# A nanobody against a PD-(D/E)XK nuclease family protein

The target was a PD-(D/E)XK nuclease family protein from Gammaproteobacteria.

Target sequence: RAQRRDELEFYFPLARIEAATLNRLLEATTLAAEAAALRFDAVEGVLKGYIDLVFEHAGRFYLADYKSNWLGATAADYAPAALRAAMAEHRYDLQYLVYTVALHRYLRLRVPDYDYERHFGGVYYLFLRGMAPGQGDAGIYFDRPPASLVRALEAALCGGA

Starting nanobody, numbered sequentially along the chain: QVQLQESGGGLVQAGGSLRLSCAASGTGFITLSSGWYRQAPGKQREWVAGIDIGGRINYADFVKGRFTISRDNAKNTVFLQMNSLKPEDTAVYYCNRLVIVGGIIEQPWGKGTQVTVSS

This is the structural model for those sequences.
């Protein structure tokens, strides 16, 4: 009896954030070597969005994001290296880090004795055009951001640091 | 449509061992994660062990090294090796999977297999 939530909405006030701050944090992601640095003027306001799917399984909570990106006609175009390249090109690591912060804050309010390392299972980015039975993990990107990175990003987004 | 069937339960004396299996049948699904749960009479179902698509394994605290989850992807089967069994382990054991079928995430349950540990 697993629970799921489609399109989990989140809001939090966004502290003033500069590109340099996010770029330092993103150096800790698994995509740092592949991805270009962000460039933008400082932003602030309200951060609002939706996580496509949140579900609990096997004692842990996961978030998932469905992607319809066309990467090519064959399963090889959705192999791990190709997915990493696509993820890095779009900076989806920043996207799922923000989603992870949102879910972390949500779970802290709802799960008794919540602990990130115990209760967060990770992030699935599902490239639907590359997924098929019998093709292993083609089209499936998975990561579990370290707790220290999630906490640092939360402080930067919500705390004015 | 994904269906899960547990097997391998039975009656065993305390200190004994059992190996549970959970076979998945159906077509057009991809397994992201598999888990074992149990439910004793009058109690809520509780999580026991899990293994995800990347092979990461996690156990409930009460397992304390006595159980081992494993899988055979070619046979679409997940196992739970249960050693040093105690009367407190008496329960119906269920498997549950996180699957994608037709672009939709589903979490089917098995029908369960009874494990009874006598003192």
């Amino acid at each position: 009896r697993a629970q799921r939530r489609d399109e989990l909405e989140f809001y939090f006030p966004l502290a003033r954030i500069e590109a340099a701050t996010l770029n330092r944090l993103l150096e800790a992601t698994t995509l740092a070597a592949e991805a270009a640095a962000l460039r933008f003027d400082a932003v602030e306001g309200v951060l609002k969005g939706y996580i496509d799917l949140v579900f609990e399984h096997a004692g842990r909570f996961y978030l998932a994001d469905y992607k319809s990106n066309w990467l090519g006609a064959t399963a090889a175009d959705y192999a791990p290296a190709a997915l990493r390249a696509a993820m890095a090109e779009h900076r989806y690591d920043l996207q799922y880090l923000v989603y992870t912060v949102a879910l972390h804050r949500y779970l802290r309010l709802r799960v008794p004795d919540y602990d990130y390392e115990r209760h967060f299972g990770g992030v699935y980015y599902l490239f639907l055009r590359g997924m098929a039975p019998g093709q292993g993990d083609a089209g499936i990107y998975f990561d579990r951001p370290p707790a220290s990175l999630v906490r640092a990003l939360e402080a930067a987004l919500c705390g004015g640091a | 449509q994904v269906q899960l069937q547990e097997s391998g339960g039975g009656l065993v004396q305390a200190g004994g061992s059992l190996r549970l299996s959970c076979a998945a049948s159906g077509t057009g699904f991809i397994t992201l994660s598999s888990g074992w749960y149990r439910q004793a009479p009058g109690k809520q179902r509780e999580w026991v062990a899990g293994i995800d698509i990347g092979g990461r394994i996690n156990y409930a605290d009460f397992v304390k090294g006595r159980f081992t989850i494993s899988r055979d992807n070619a046979k679409n089967t997940v196992f739970l090796q249960m050693n040093s069994l105690k009367p407190e382990d008496t329960a119906v054991y269920y498997c549950n999977r996180l699957v994608i079928v037709g672009g939709i995430i589903e979490q089917p349950w098995g029908k369960g297999t009874q494990v009874t540990v006598s003192s």

All structures and effects described here are predictions from a structural model, unverified by experiment.

## The CDR2 and CDR3 contacts

The first round combined D52L+L98I. Binder Asp52 grazed target Tyr62, Tyr124 and Phe142, while binder Leu98 packed against target Phe55 and His57 and made a backbone hydrogen bond to His57. The edits were predicted to render the binder far less potent than its parent, the starting design. No reliable pose emerged, so the lost carboxylate and the new β-branch could not be judged separately.

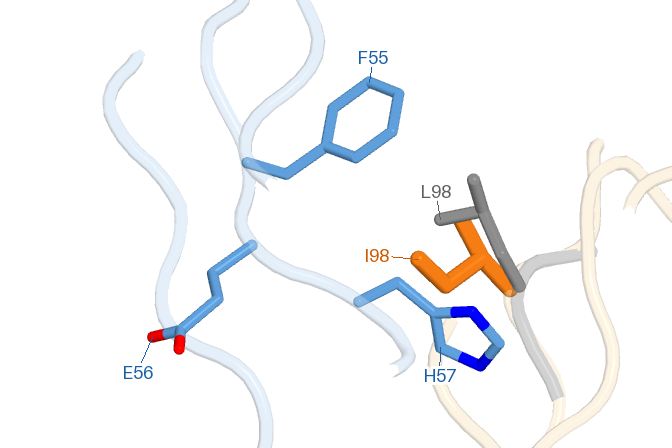
L98I laid onto the parent's pose beside target Phe55, Glu56 and His57, with the old side chain gray, the new one orange and target residues blue. Throughout, dashed lines are the polar contacts of just the one model drawn; the discussion ignores those that don't recur across predictions.

Next came I53F+I105L. Binder Ile53 rested on target Tyr124, and binder Ile105 on target Leu53, Phe55 and Tyr66. The variant was expected to bind about as avidly as before, and the parent stayed. The phenylalanine additionally reached target Asp137 and Ile140, whereas the leucine lost Tyr66 but kept a backbone bond to target Arg4. Gains and losses may have cancelled.

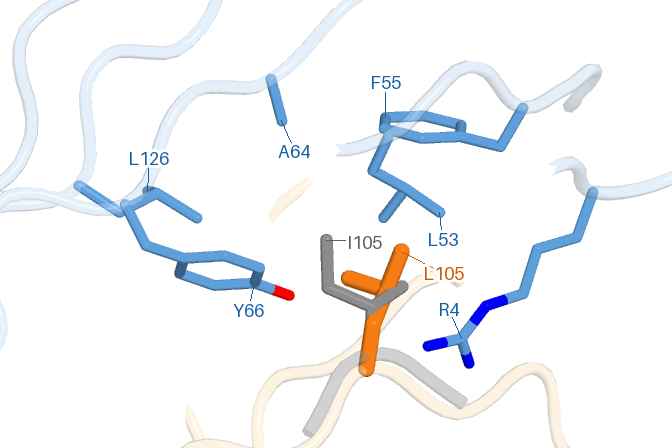
I105L among target Arg4, Leu53, Phe55 and Tyr66.

In I30T+V101Y, binder Ile30 had packed against target Met131 and Ile140, and binder Val101 had no steady partner. The variant performed better in the prediction and became the parent. The threonine kept Ile140 and hydrogen-bonded to target Asp137 and the Gly136 backbone, while the tyrosine met target Pro133. A hydroxyl plausibly suited this loop's polar groups, although either edit could have supplied the gain.

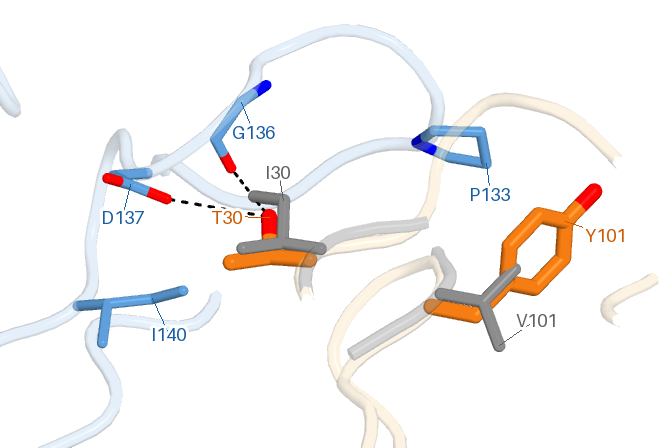
I30T+V101Y near target Pro133, Gly136, Asp137 and Ile140, with the old binder laid onto the new pose.

## Around target His57 and Arg60

S34R+R56K altered binder Ser34, which brushed target His57 and Ala58, and binder Arg56, which lay against the like-charged target Arg60 and Arg144. The variant was predicted to stick far worse than the parent and was dropped. The new arginine still made little contact. The lysine remained near both target arginines but gained a backbone bond to Arg60 and a salt bridge to target Glu117. These contacts did not explain so large a loss.

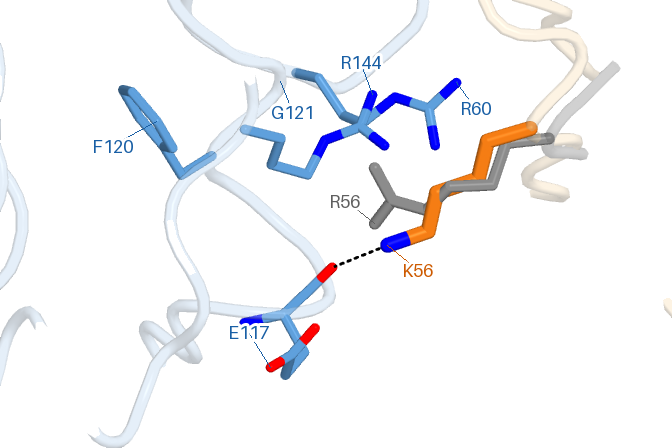
R56K near target Arg60, Glu117 and Arg144.

N96S shortened binder Asn96, which bonded to target His57 through both backbone and side chain. The variant was modelled as the stronger binder and replaced the parent. Serine kept the side-chain bond, and binder Gln107 gained one to target Gln3. A smaller polar group perhaps fitted more comfortably beside the histidine.

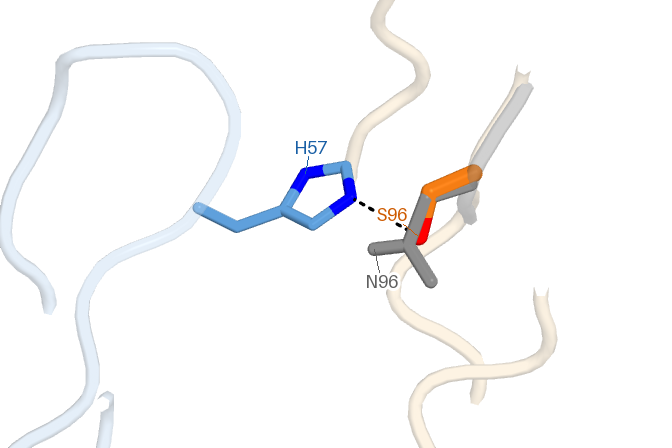
N96S beside target His57.

L32G+L98Y changed binder Leu32, which lay on target Tyr124, and binder Leu98, on target Phe55 and His57. The pair was predicted to leave the binder far less potent, and it was discarded. The model found no dependable pose. Glycine may have left a cavity, or the tyrosine hydroxyl may have been awkward to bury.

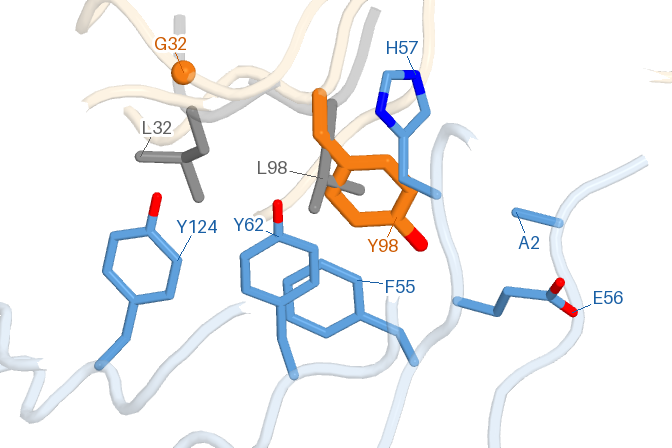
L32G+L98Y near target Phe55, His57 and Tyr124.

## The aromatic surface and its margins

I53Y+L98F revisited binder Ile53, now only skimming target Tyr124 and Phe142, and binder Leu98, still on target Phe55 and His57. The variant was expected to bind more avidly and was carried forward. The tyrosine covered target Tyr124, Asp137, Ile140 and Phe142 and hydrogen-bonded to Asp137, while the phenylalanine kept leucine's partners. Broad rings probably suited this largely aromatic surface, though neither edit was tested alone. Binder Tyr101 lost its contact with target Pro133.

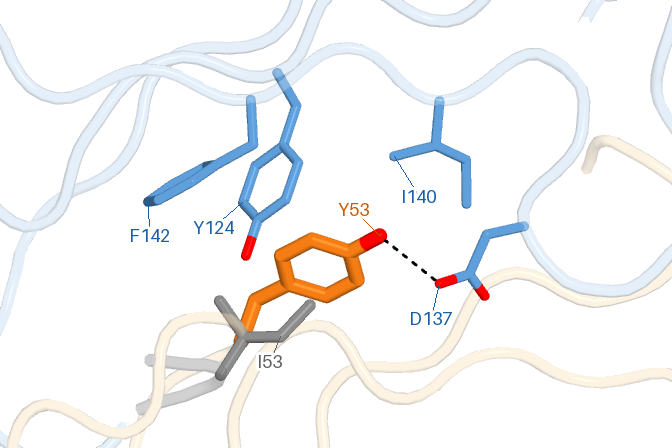
I53Y against target Tyr124, Asp137, Ile140 and Phe142.

I57L replaced binder Ile57, which scarcely reached target Arg60. In the model it performed on par with the parent, which was retained. Leucine was equally peripheral, so the branching here apparently mattered little.

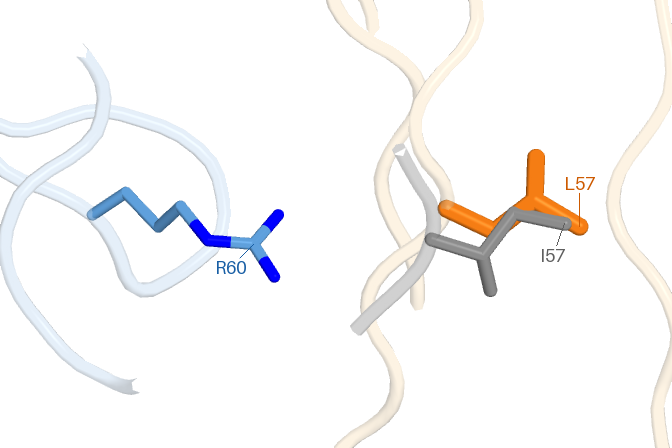
I57L near target Arg60.

G28Y+R56Y involved binder Gly28, in glancing contact with target Pro133 and Gly134, and binder Arg56, which bridged to target Glu117 but pressed on Arg60 and Arg144. The variant was predicted to stick better and became the parent. Binder Tyr28 lay along target Met131, Ala132 and Pro133 and bonded to the Gly136 backbone, while binder Tyr56 packed on Arg144. Binder Asp52 also gained a hydrogen bond to target Tyr62. Better loop coverage, relief of charge repulsion or both may have helped.

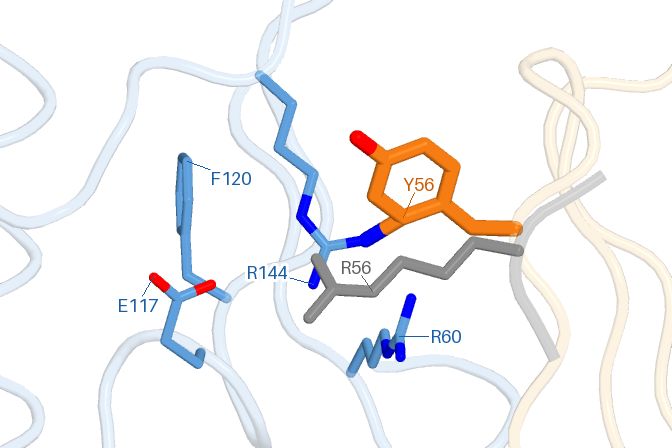
R56Y near target Arg60, Glu117 and Arg144.

## Target Tyr62 and the neighboring patches

D52N swapped an amide for the carboxylate of binder Asp52, which packed against and hydrogen-bonded to target Tyr62. Computed as by far the weaker binder, the variant was set aside. It had no trustworthy pose. Since asparagine is nearly the same shape, the negative charge probably mattered, perhaps because target arginines lay nearby.

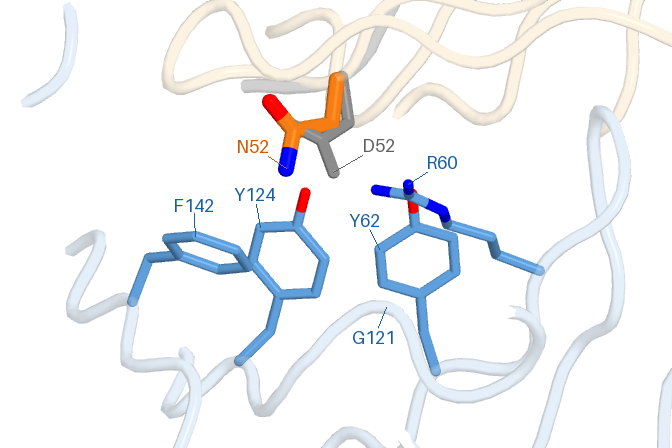
D52N laid onto the parent's pose near target Arg60, Tyr62, Tyr124 and Phe142.

S34P+I100K altered binder Ser34, at the fringe of target His57 and Ala58, and binder Ile100, which packed on target Leu126 and Met131. The edits were predicted to make the binder far less potent and were not kept. The model could not place the variant with confidence. Proline may have distorted the backbone, or lysine may have brought charge into a hydrophobic patch.

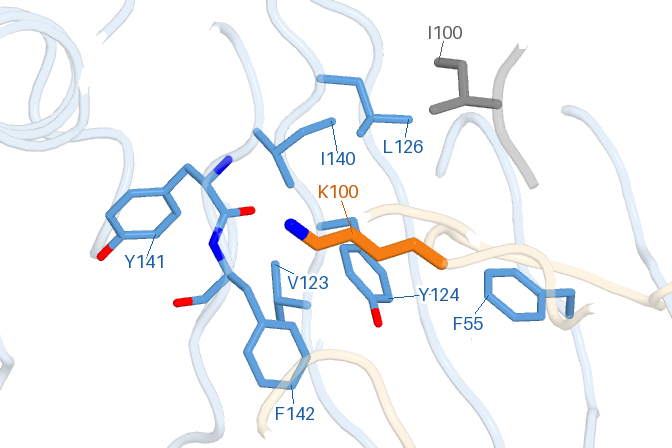
I100K laid onto the parent's pose near target Phe55, Tyr124, Leu126 and Ile140.

In G54S+S96G, binder Gly54 had grazed target Phe142, and binder Ser96 by now bonded to target His57 through both backbone and side chain. The variant was expected to bind less avidly, so the parent stood. The new serine packed on Phe142, but glycine kept only the backbone bond. The missing hydroxyl was a plausible cause, although the edits were not separated.

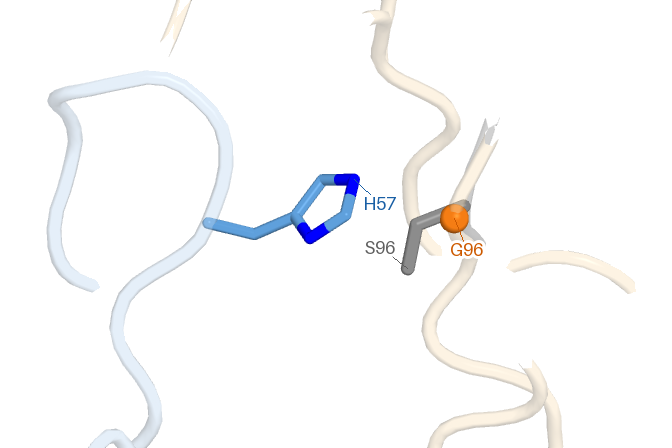
S96G beside target His57.

D52E lengthened binder Asp52, the hydrogen-bond partner of target Tyr62. It performed worse than the parent in the prediction and was dropped. Glutamate packed on target Tyr62 and Phe142 but lost the bond. Charge alone seemed insufficient, with aspartate's shorter reach likely positioning the carboxylate better.

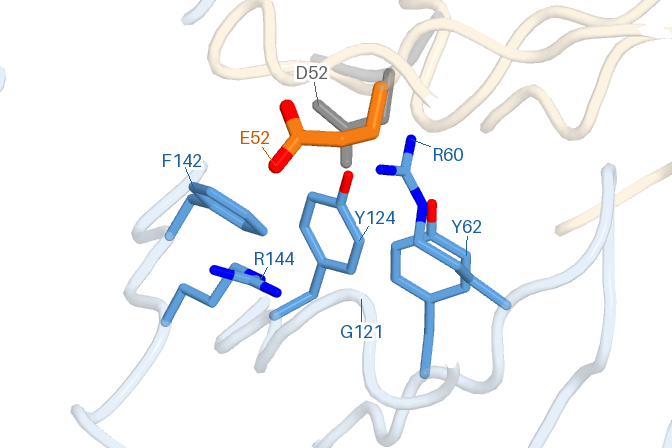
D52E among target Arg60, Tyr62, Phe142 and Arg144.

Y56E+R97K changed binder Tyr56, resting on target Arg144, and binder Arg97, in marginal contact with target His57. The variant was predicted to stick about as well as the parent, which stayed. Glutamate formed salt bridges with target Arg60 and Arg144, while lysine remained marginal. The cost of stripping water from these charges may have offset their attraction.

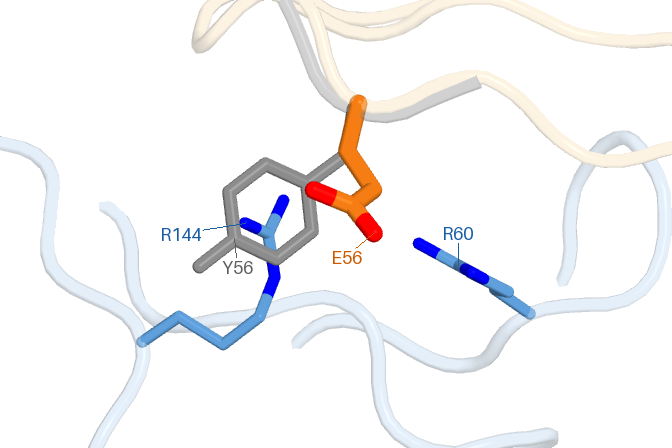
Y56E with target Arg60 and Arg144.

D52W+R97S replaced binder Asp52, still bonded to target Tyr62, and binder Arg97, at the edge of target His57. The variant was modelled as much the weaker binder and was not adopted. No credible pose was found. Losing the aspartate for a bulky neutral ring fitted the earlier pattern, though R97S may have contributed.

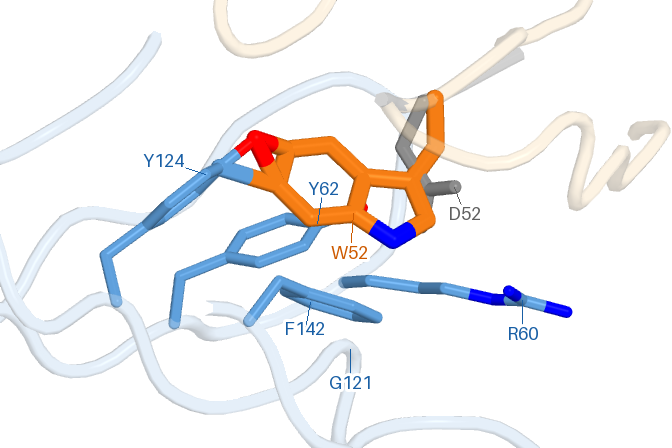
D52W near target Arg60, Tyr62, Tyr124 and Phe142.

## What the target favored

The best design carried G28Y+I30T+I53Y+R56Y+N96S+L98F+V101Y. It had a confidently modelled interface and was predicted to bind far better than the starting nanobody.

Its sequence: QVQLQESGGGLVQAGGSLRLSCAASGTYFTTLSSGWYRQAPGKQREWVAGIDYGGYINYADFVKGRFTISRDNAKNTVFLQMNSLKPEDTAVYYCSRFVIYGGIIEQPWGKGTQVTVSS

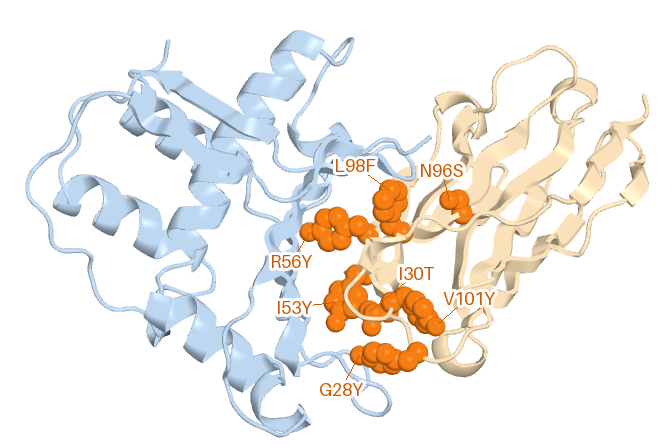
The final complex, with the target pale blue, the binder pale orange and side chains that differ from the start as orange spheres.

The predictions favored aromatic and aliphatic cover: binder Tyr28 on the target's Met131–Pro133 loop, binder Leu32 and Tyr53 around target Tyr124, binder Phe98 on target Phe55 and His57, and binder Ile100 and Ile105 around target Leu126. Binder framework residues Tyr37 and Trp47 held the backbone of target Ala58.

They also favored short polar side chains: binder Thr30 for target Asp137, binder Ser33 and Ser96 for target His57, and especially binder Asp52 for target Tyr62. Beside the target's arginines, binder position 56 accepted tyrosine or glutamate.

The clearest change to avoid was replacing binder Asp52, where even asparagine and glutamate were disfavored. Less certainly, since they came in paired edits, the predictions argued against glycine at binder positions 32 and 96, arginine or proline at 34, lysine at 56 or 100, and isoleucine or tyrosine at 98.